A nanobody against a bacterial DUF1330 protein, one change at a time

The target is a DUF1330 domain-containing protein from bacteria, and the binder is a nanobody, a single antibody domain of 116 residues.

Target sequence: MSAYLIVEFTVKDPETYRERYAPIAGQTAKQHAGEVIAGNREFLHGDGSLTSGALVRFTDRETALRWYNSPEFQQLIDVRGVAMDARFSLLDGLPMRADDVRQPV

Starting nanobody: EVQLVESGGGLVQAGGSLRLFCAASGFTFSSYKMAWLRQAPGKRREWVALIYTRGKGSYADSVKDRFTISRDNAKNTVSLQMNSLKPEDTAIYFCAREYNGLPDLWGQGTQVTVSS

Predicted starting complex, target first:
Amino acid sequence: MSAYLIVEFTVKDPETYRERYAPIAGQTAKQHAGEVIAGNREFLHGDGSLTSGALVRFTDRETALRWYNSPEFQQLIDVRGVAMDARFSLLDGLPMRADDVRQPV
Amino acid sequence: EVQLVESGGGLVQAGGSLRLFCAASGFTFSSYKMAWLRQAPGKRREWVALIYTRGKGSYADSVKDRFTISRDNAKNTVSLQMNSLKPEDTAIYFCAREYNGLPDLWGQGTQVTVSS
Repeated sequence: MSAYLIVEFTVKDPETYRERYAPIAGQTAKQHAGEVIAGNREFLHGDGSLTSGALVRFTDRETALRWYNSPEFQQLIDVRGVAMDARFSLLDGLPMRADDVRQPV
Repeated sequence: EVQLVESGGGLVQAGGSLRLFCAASGFTFSSYKMAWLRQAPGKRREWVALIYTRGKGSYADSVKDRFTISRDNAKNTVSLQMNSLKPEDTAIYFCAREYNGLPDLWGQGTQVTVSS
């Protein structure tokens, strides 16, 4: 089942983010079949300390963790800290069960 | 034409106050988060404050409790009230439209100079 990475972040240094972090981080995720499927998060309620967010889909949890722990992504840790404040978390996709809404009542 | 125009910069003594204004045109202003960034001499542009579409503000730690961002969706304006100014607040201040965590449009900037 798919896995979903939630990235919440505030860009502190837009030039470092745009030039040094985002292109490389995006390339590493793409190399592990990661796909950005949502962004431009609006904060509605709760802790609003991080001002934006993105949702990245991976084939499964193991693939997402292999990417996160990869040398090519981990080597960005210092540049990431300059570019942004961030929180990464991972969700399992839920399996589709029999008798979903597509079946007649 | 899509445009952001900053105004209200100037010279002020430390401890003083200044209010910056930004006029937006050419896009659906109420649908975008808006921000102020600044660039001090020899430094990269940095985030200062952001305002959500519904008017809640978020601030860099260095300006928290001294600066207030606000917006008027009827007039397509964003403003930044800067109080208790310090020499380290000296910079060119840019109004920006924010999309996906990054400024995707900004103006030419307005200079703020805080003397000791």

Everything said here about structure and binding comes from computer prediction, not from laboratory measurement. Residues are numbered sequentially along each chain shown, not by an antibody numbering scheme.

The first round tried L50P, in the second binding loop (CDR2) of the nanobody. It scored far below the starting design, which therefore stayed as the incumbent. Leu50 had rested against the target's Thr51, a small hydrophobic contact at the edge of the loop. With proline there, the model could not place the side chain with any confidence. Proline restricts the backbone as well as changing the side chain, so a disturbed loop is a plausible cause.

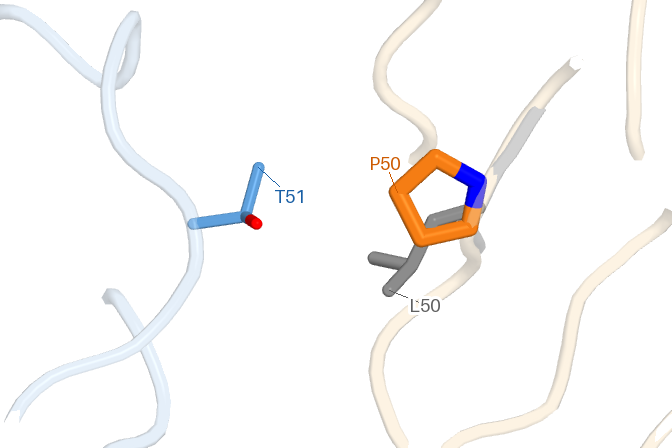
Close-up of L50P with the target's Thr51; the old side chain is gray, the new one orange and the target's residues blue. In every panel, a dashed line is a polar contact in that particular model; the discussion ignores those that don't recur across predictions.

The next round changed another CDR2 position, T53Q, and scored level with the incumbent, which was kept. Thr53 had both touched the target's Glu42 and hydrogen-bonded to it. Gln53 still lay against Glu42 but no longer made the hydrogen bond. Nearby, the binder's Arg54 picked up a salt bridge with the same glutamate, while Tyr52 lost its contact there and Lys56 let go of the target's Phe43. The new charge pairing may have made up for what was lost.

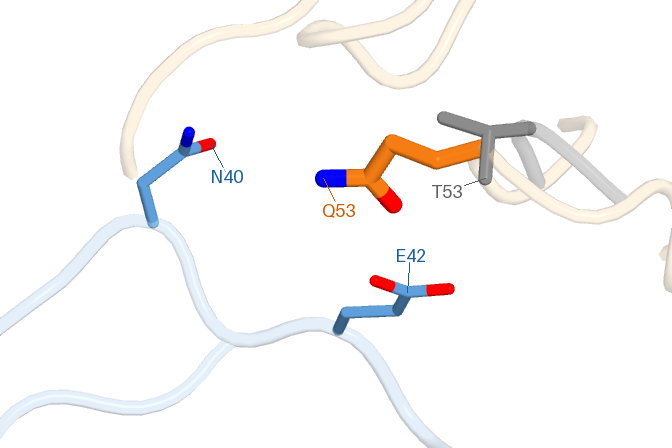
Close-up of T53Q with the target's Asn40 and Glu42.

Round three moved to the third binding loop (CDR3) with P103I. It too came out about even, so the incumbent stood. Pro103 had packed against the target's Pro14, and its backbone had hydrogen-bonded to Arg18. Ile103 kept the first contact and lost the second. Both side chains are hydrophobic, which suits a proline surface, and that shared character may be why the exchange made so little difference.

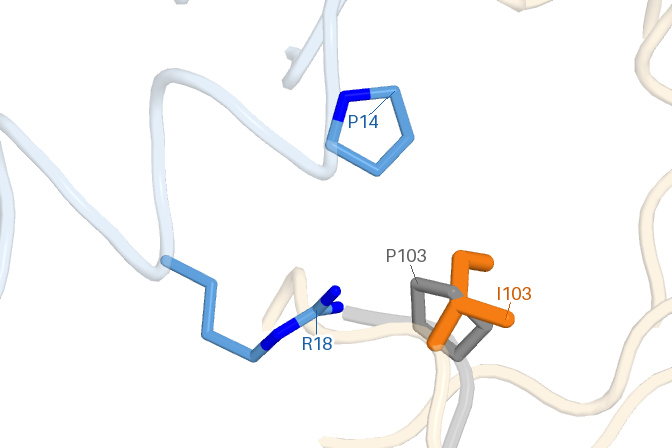
Close-up of P103I with the target's Pro14 and Arg18.

G101K, also in CDR3, followed, and it scored far below the incumbent, which did not change. Gly101 had no side chain to offer; its contribution was a backbone hydrogen bond to the target's Ser52. The model gave the new lysine no dependable position. A long, positively charged chain where there had been none was probably hard to accommodate here.

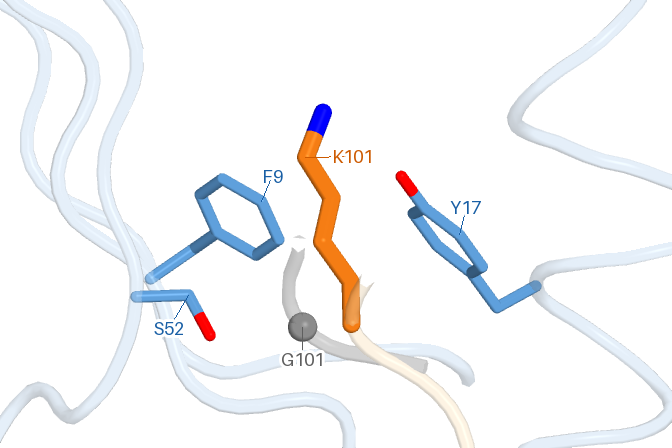
Close-up of G101K with the target's Phe9, Tyr17 and Ser52.

The same glycine was then replaced by an aromatic residue, G101Y. This scored on a par with the incumbent, so the starting design was still the one to beat. The backbone bond to Ser52 disappeared, but Tyr101 settled against the target's Phe9 and Tyr17. In exchange, the neighboring Tyr99 and Asn100 of the binder lost contacts with the target's Asn40. Tyrosine is even bulkier than lysine, so size alone does not explain the previous result; the lysine's charge is the likelier problem, since this patch of the target offers aromatic rings.

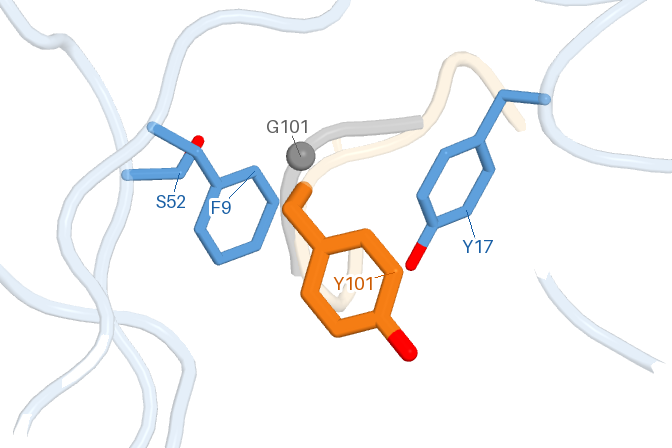
Close-up of G101Y with the target's Phe9, Tyr17 and Ser52.

Back in CDR2, T53K scored below the incumbent and was dropped. On paper it looks reasonable, because a positive lysine faces the target's negative Glu42. Lys53 did stay against that residue, with its backbone hydrogen-bonding to it, but the side-chain hydrogen bond of Thr53 was gone. Further off, the binder's Leu50 lost its contact with Thr51, and the backbone of Asn100 lost its bond to Asn40. Glutamine had given up the threonine's hydrogen bond without a penalty, so the drop may owe more to these distant losses.

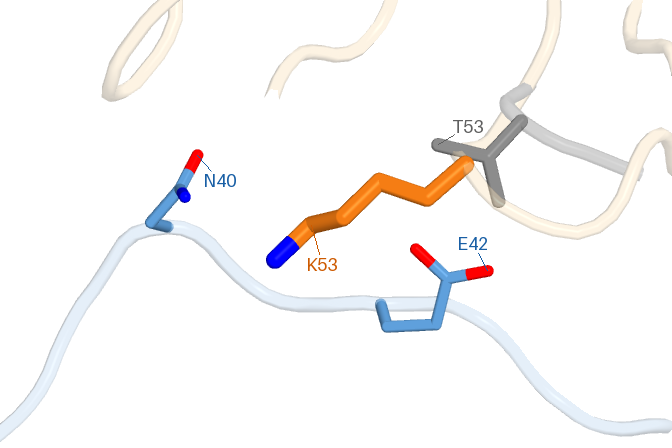
Close-up of T53K with the target's Asn40 and Glu42.

A third substitution at the CDR3 glycine, G101N, scored about the same as the incumbent and was not carried forward. Asn101 touched the target's Phe9 and Ser52, and its side chain hydrogen-bonded to the backbone of Gly53. Against that, the binder's Asn100 lost its side-chain bond to Asn40 and its packing there. Asparagine is polar but uncharged, which fits the idea that this position tolerates added side chains better when they carry no charge.

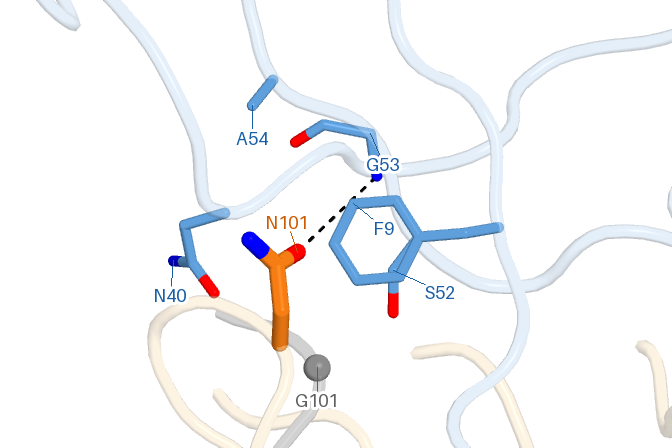
Close-up of G101N with the target's Phe9, Asn40, Ser52, Gly53 and Ala54.

Four changes came together in the next round, L50F/Y52I/K56R/N100Q, three in CDR2 and one in CDR3. The combination scored below the incumbent, which remained in place. Before, Leu50 had touched Thr51, Tyr52 had spread over Glu42, Phe43 and Thr51, Lys56 had leaned on Phe43, and Asn100 had held Asn40 through both backbone and side chain. None of the four replacements could be placed confidently. So many contact residues changed at once that the blame cannot be assigned to any one of them.

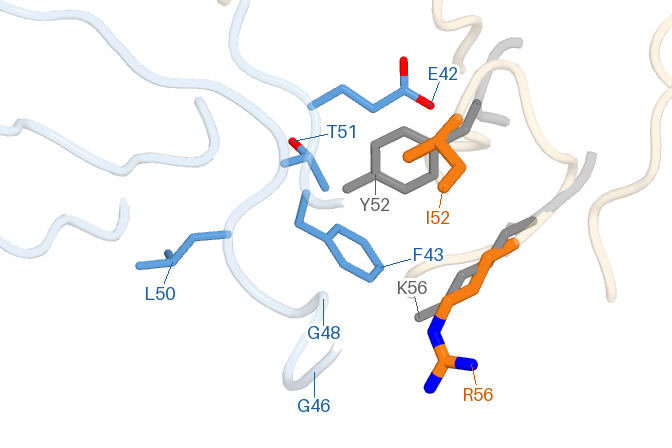
Close-up of Y52I and K56R from the four-change round, with the target's Glu42, Phe43, Gly46, Gly48, Leu50 and Thr51.

K56A trimmed a single CDR2 side chain down to a methyl group. The score was level with the incumbent's, and the incumbent was retained. Lys56 had lain against the target's Phe43; Ala56 had no steady contact with the target at all. Since losing that contact cost nothing visible, the lysine was probably contributing little to predicted binding.

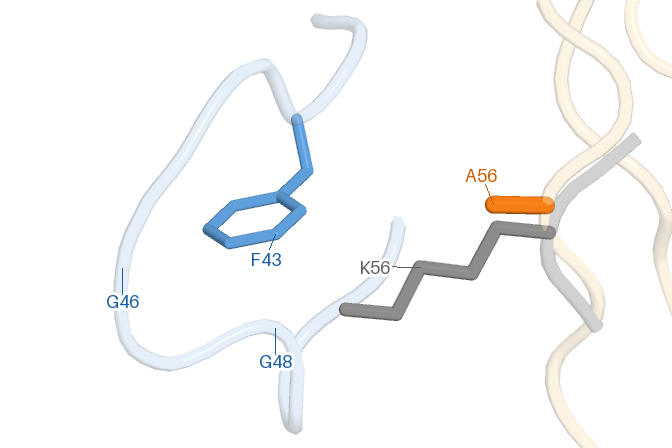
Close-up of K56A with the target's Phe43, Gly46 and Gly48.

Round ten tested R54N, again in CDR2. It scored above the starting design and became the new incumbent, so Asn54 was carried forward. The contacts do not account for this clearly. Arg54 had only grazed the target's Glu42 and Leu44, and Asn54 did much the same, brushing Phe43 as well. Elsewhere, the side chain of Tyr52 gained a hydrogen bond to the backbone of Thr51, while Lys33 of the binder lost one to the same place and Arg44 lost its salt bridge with Glu15.

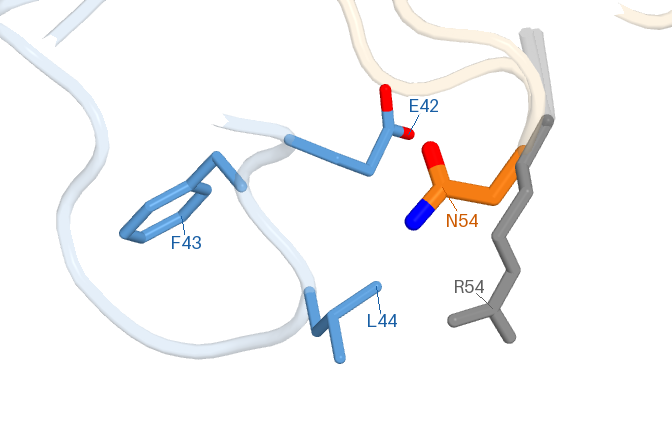
Close-up of R54N with the target's Glu42, Phe43 and Leu44.

With Asn54 in place, P103Y was tried in CDR3. It scored far above the incumbent and replaced it. Pro103 had packed on Pro14 and used its backbone to bond to Arg18. Tyr103 gave up that backbone bond but covered both Val11 and Pro14, and its side chain hydrogen-bonded to the backbone of Val11. Its neighbor Leu102 lost its contacts with those two target residues. A tyrosine can offer a broad ring and a hydroxyl together, which probably suits a greasy patch beside an exposed backbone; the isoleucine tried earlier had only the greasy part.

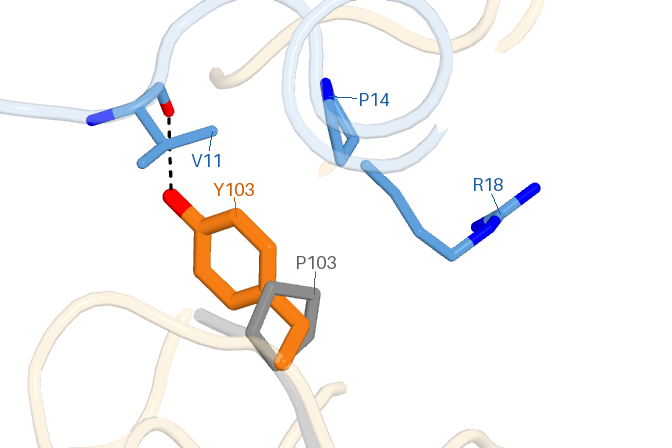
Close-up of P103Y with the target's Val11, Pro14 and Arg18.

The adjacent CDR3 residue came next, as L102F. It scored about level with the incumbent, and Leu102 was kept. The leucine now rested only on the target's Tyr17, whereas Phe102 reached Tyr17, Arg18 and Ala22. The larger ring touched more of the target's helix, yet the extra contact brought no clear gain by itself.

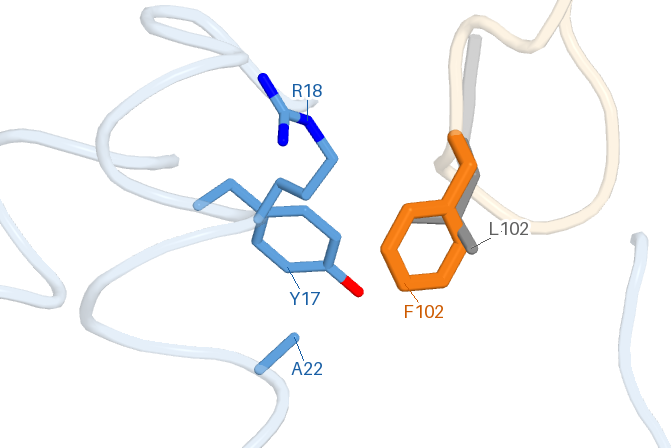
Close-up of L102F with the target's Tyr17, Arg18 and Ala22.

K56L returned to CDR2 and also finished about even, leaving the incumbent as it was. Lys56 had been only skimming the target's Phe43 and Leu44, and Leu56 did the same. Asn54 gained a side-chain hydrogen bond to the backbone of Phe43, without a visible effect on the score. As with alanine, swapping the lysine's charge for a hydrophobic group seemed to matter little.

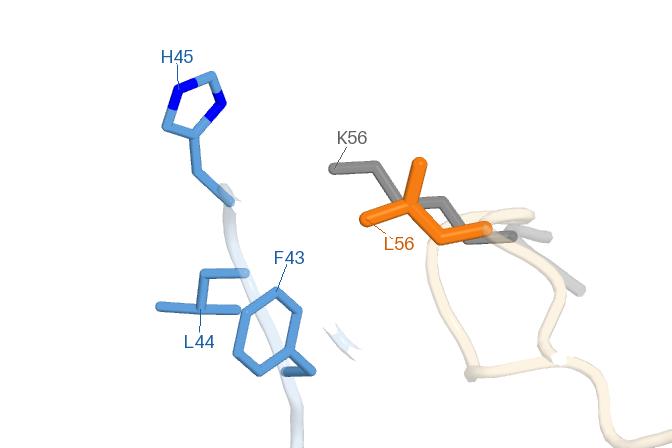
Close-up of K56L with the target's Phe43, Leu44 and His45.

Another group of four followed, Y52G/G55S/K56R/L102F. It scored above the incumbent, and all four changes were carried forward. Tyr52 had covered Glu42, Phe43 and Thr51; Gly52 merely skirted Glu42. Position 55 had no steady contact either before or after. Arg56 packed on Phe43, and its side chain hydrogen-bonded to the backbone of Leu44, while Phe102 again spread over Tyr17, Arg18 and Ala22. The added arginine and phenylalanine contacts may have outweighed the loss of the tyrosine, but L102F had been neutral alone and the other three had not been tested singly on this background, so the gain belongs to the group.

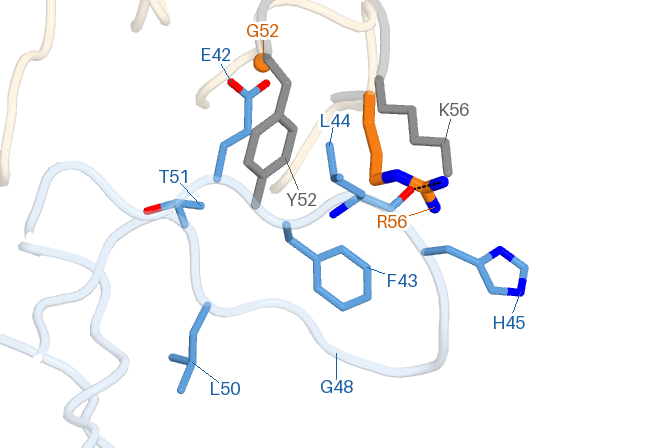
Close-up of Y52G and K56R from the four-change round, with the target's Glu42, Phe43, Leu44, His45, Gly48, Leu50 and Thr51.

Position 103 was then revisited with Y103V, which scored far below the incumbent and was discarded. Val103 still touched Pro14, and its backbone regained the bond to Arg18, but everything Tyr103 had made with Val11 was gone. The likeliest reason is the loss of the ring and its hydroxyl, which a small hydrophobic side chain cannot replace.

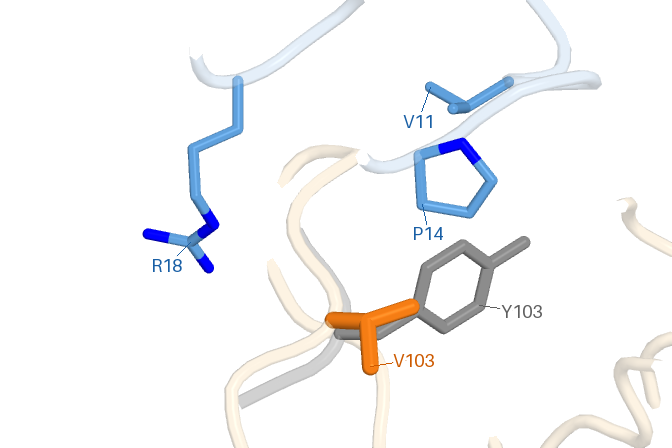
Close-up of Y103V with the target's Val11, Pro14 and Arg18.

Y103P restored the original residue at that position in the newer background. It scored below the incumbent, so Tyr103 stayed. Pro103 touched Pro14 and, like valine, lost Val11. Phe102 picked up a contact with Pro14, but Arg44 of the binder lost its salt bridge with Asp13. Proline has neither an aromatic ring nor a side-chain hydrogen bond to offer, which fits the result.

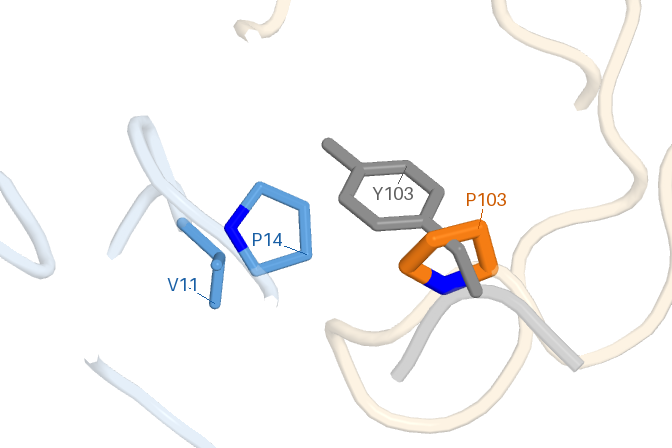
Close-up of Y103P with the target's Val11 and Pro14.

Finally, R56V tested the CDR2 arginine and scored about the same as the incumbent, which was not replaced. Val56 kept the contact with Phe43 but lost the side-chain bond to the backbone of Leu44. The backbone of Asn54 gained a bond to Glu42, which may have compensated.

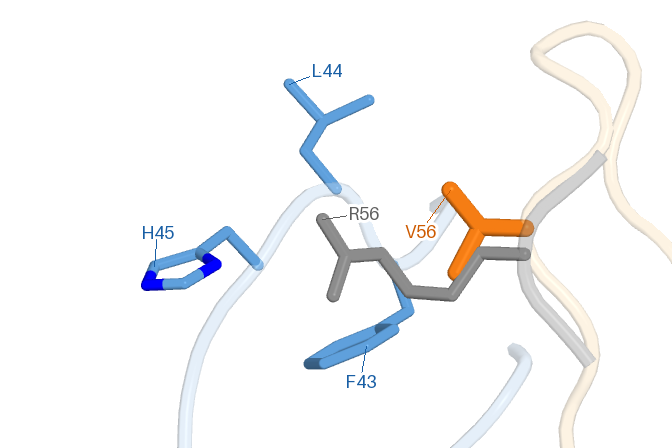
Close-up of R56V with the target's Phe43, Leu44 and His45.

The overall best was therefore the incumbent set by Y52G/G55S/K56R/L102F, which also carried R54N and P103Y. It scored far above the starting design, and its interface was predicted with confidence.

Final nanobody: EVQLVESGGGLVQAGGSLRLFCAASGFTFSSYKMAWLRQAPGKRREWVALIGTNSRGSYADSVKDRFTISRDNAKNTVSLQMNSLKPEDTAIYFCAREYNGFYDLWGQGTQVTVSS

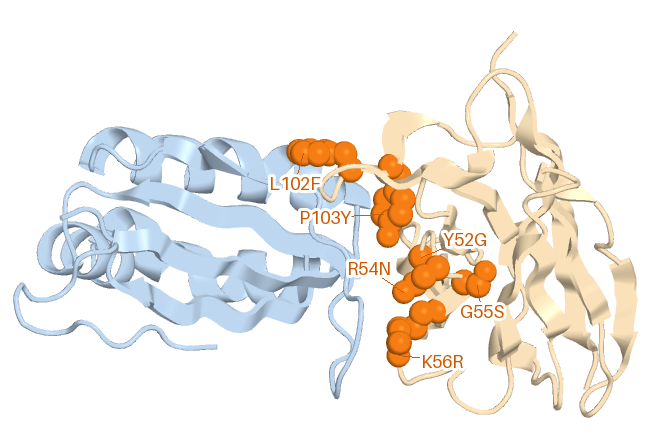
The whole final complex, with the target pale blue, the nanobody pale orange and the side chains that differ from the start shown as orange spheres.

What the predictions favor is, above all, a tyrosine at position 103, where an aromatic ring can cover the target's Val11 and Pro14 and a side-chain hydrogen bond can reach the backbone of Val11. Valine and proline both scored lower there. At 101 they favor glycine or an uncharged side chain, and lysine is best avoided. Position 50 touches Thr51 through leucine, and proline should be kept out. At 53, threonine or glutamine can sit against Glu42, but lysine scored lower despite its matching charge. Asparagine is preferred to arginine at 54, for reasons the contacts leave open.

Other positions are more forgiving or less certain. Position 56 accepted small, hydrophobic and charged side chains with little change. Phenylalanine at 102 covers more of the helix around Tyr17 than leucine does, but alone it was neutral. Glycine at 52 and serine at 55 arrived only as part of a successful group, so their own value is unknown. Lys33, Arg44, Trp47 and Asn100 also contact the target in the final model; Arg44 sets a positive charge against the acidic Asp13, and Asn100 bonds to Asn40. None of these four was tested alone, so keeping them is a cautious choice, not a demonstrated need.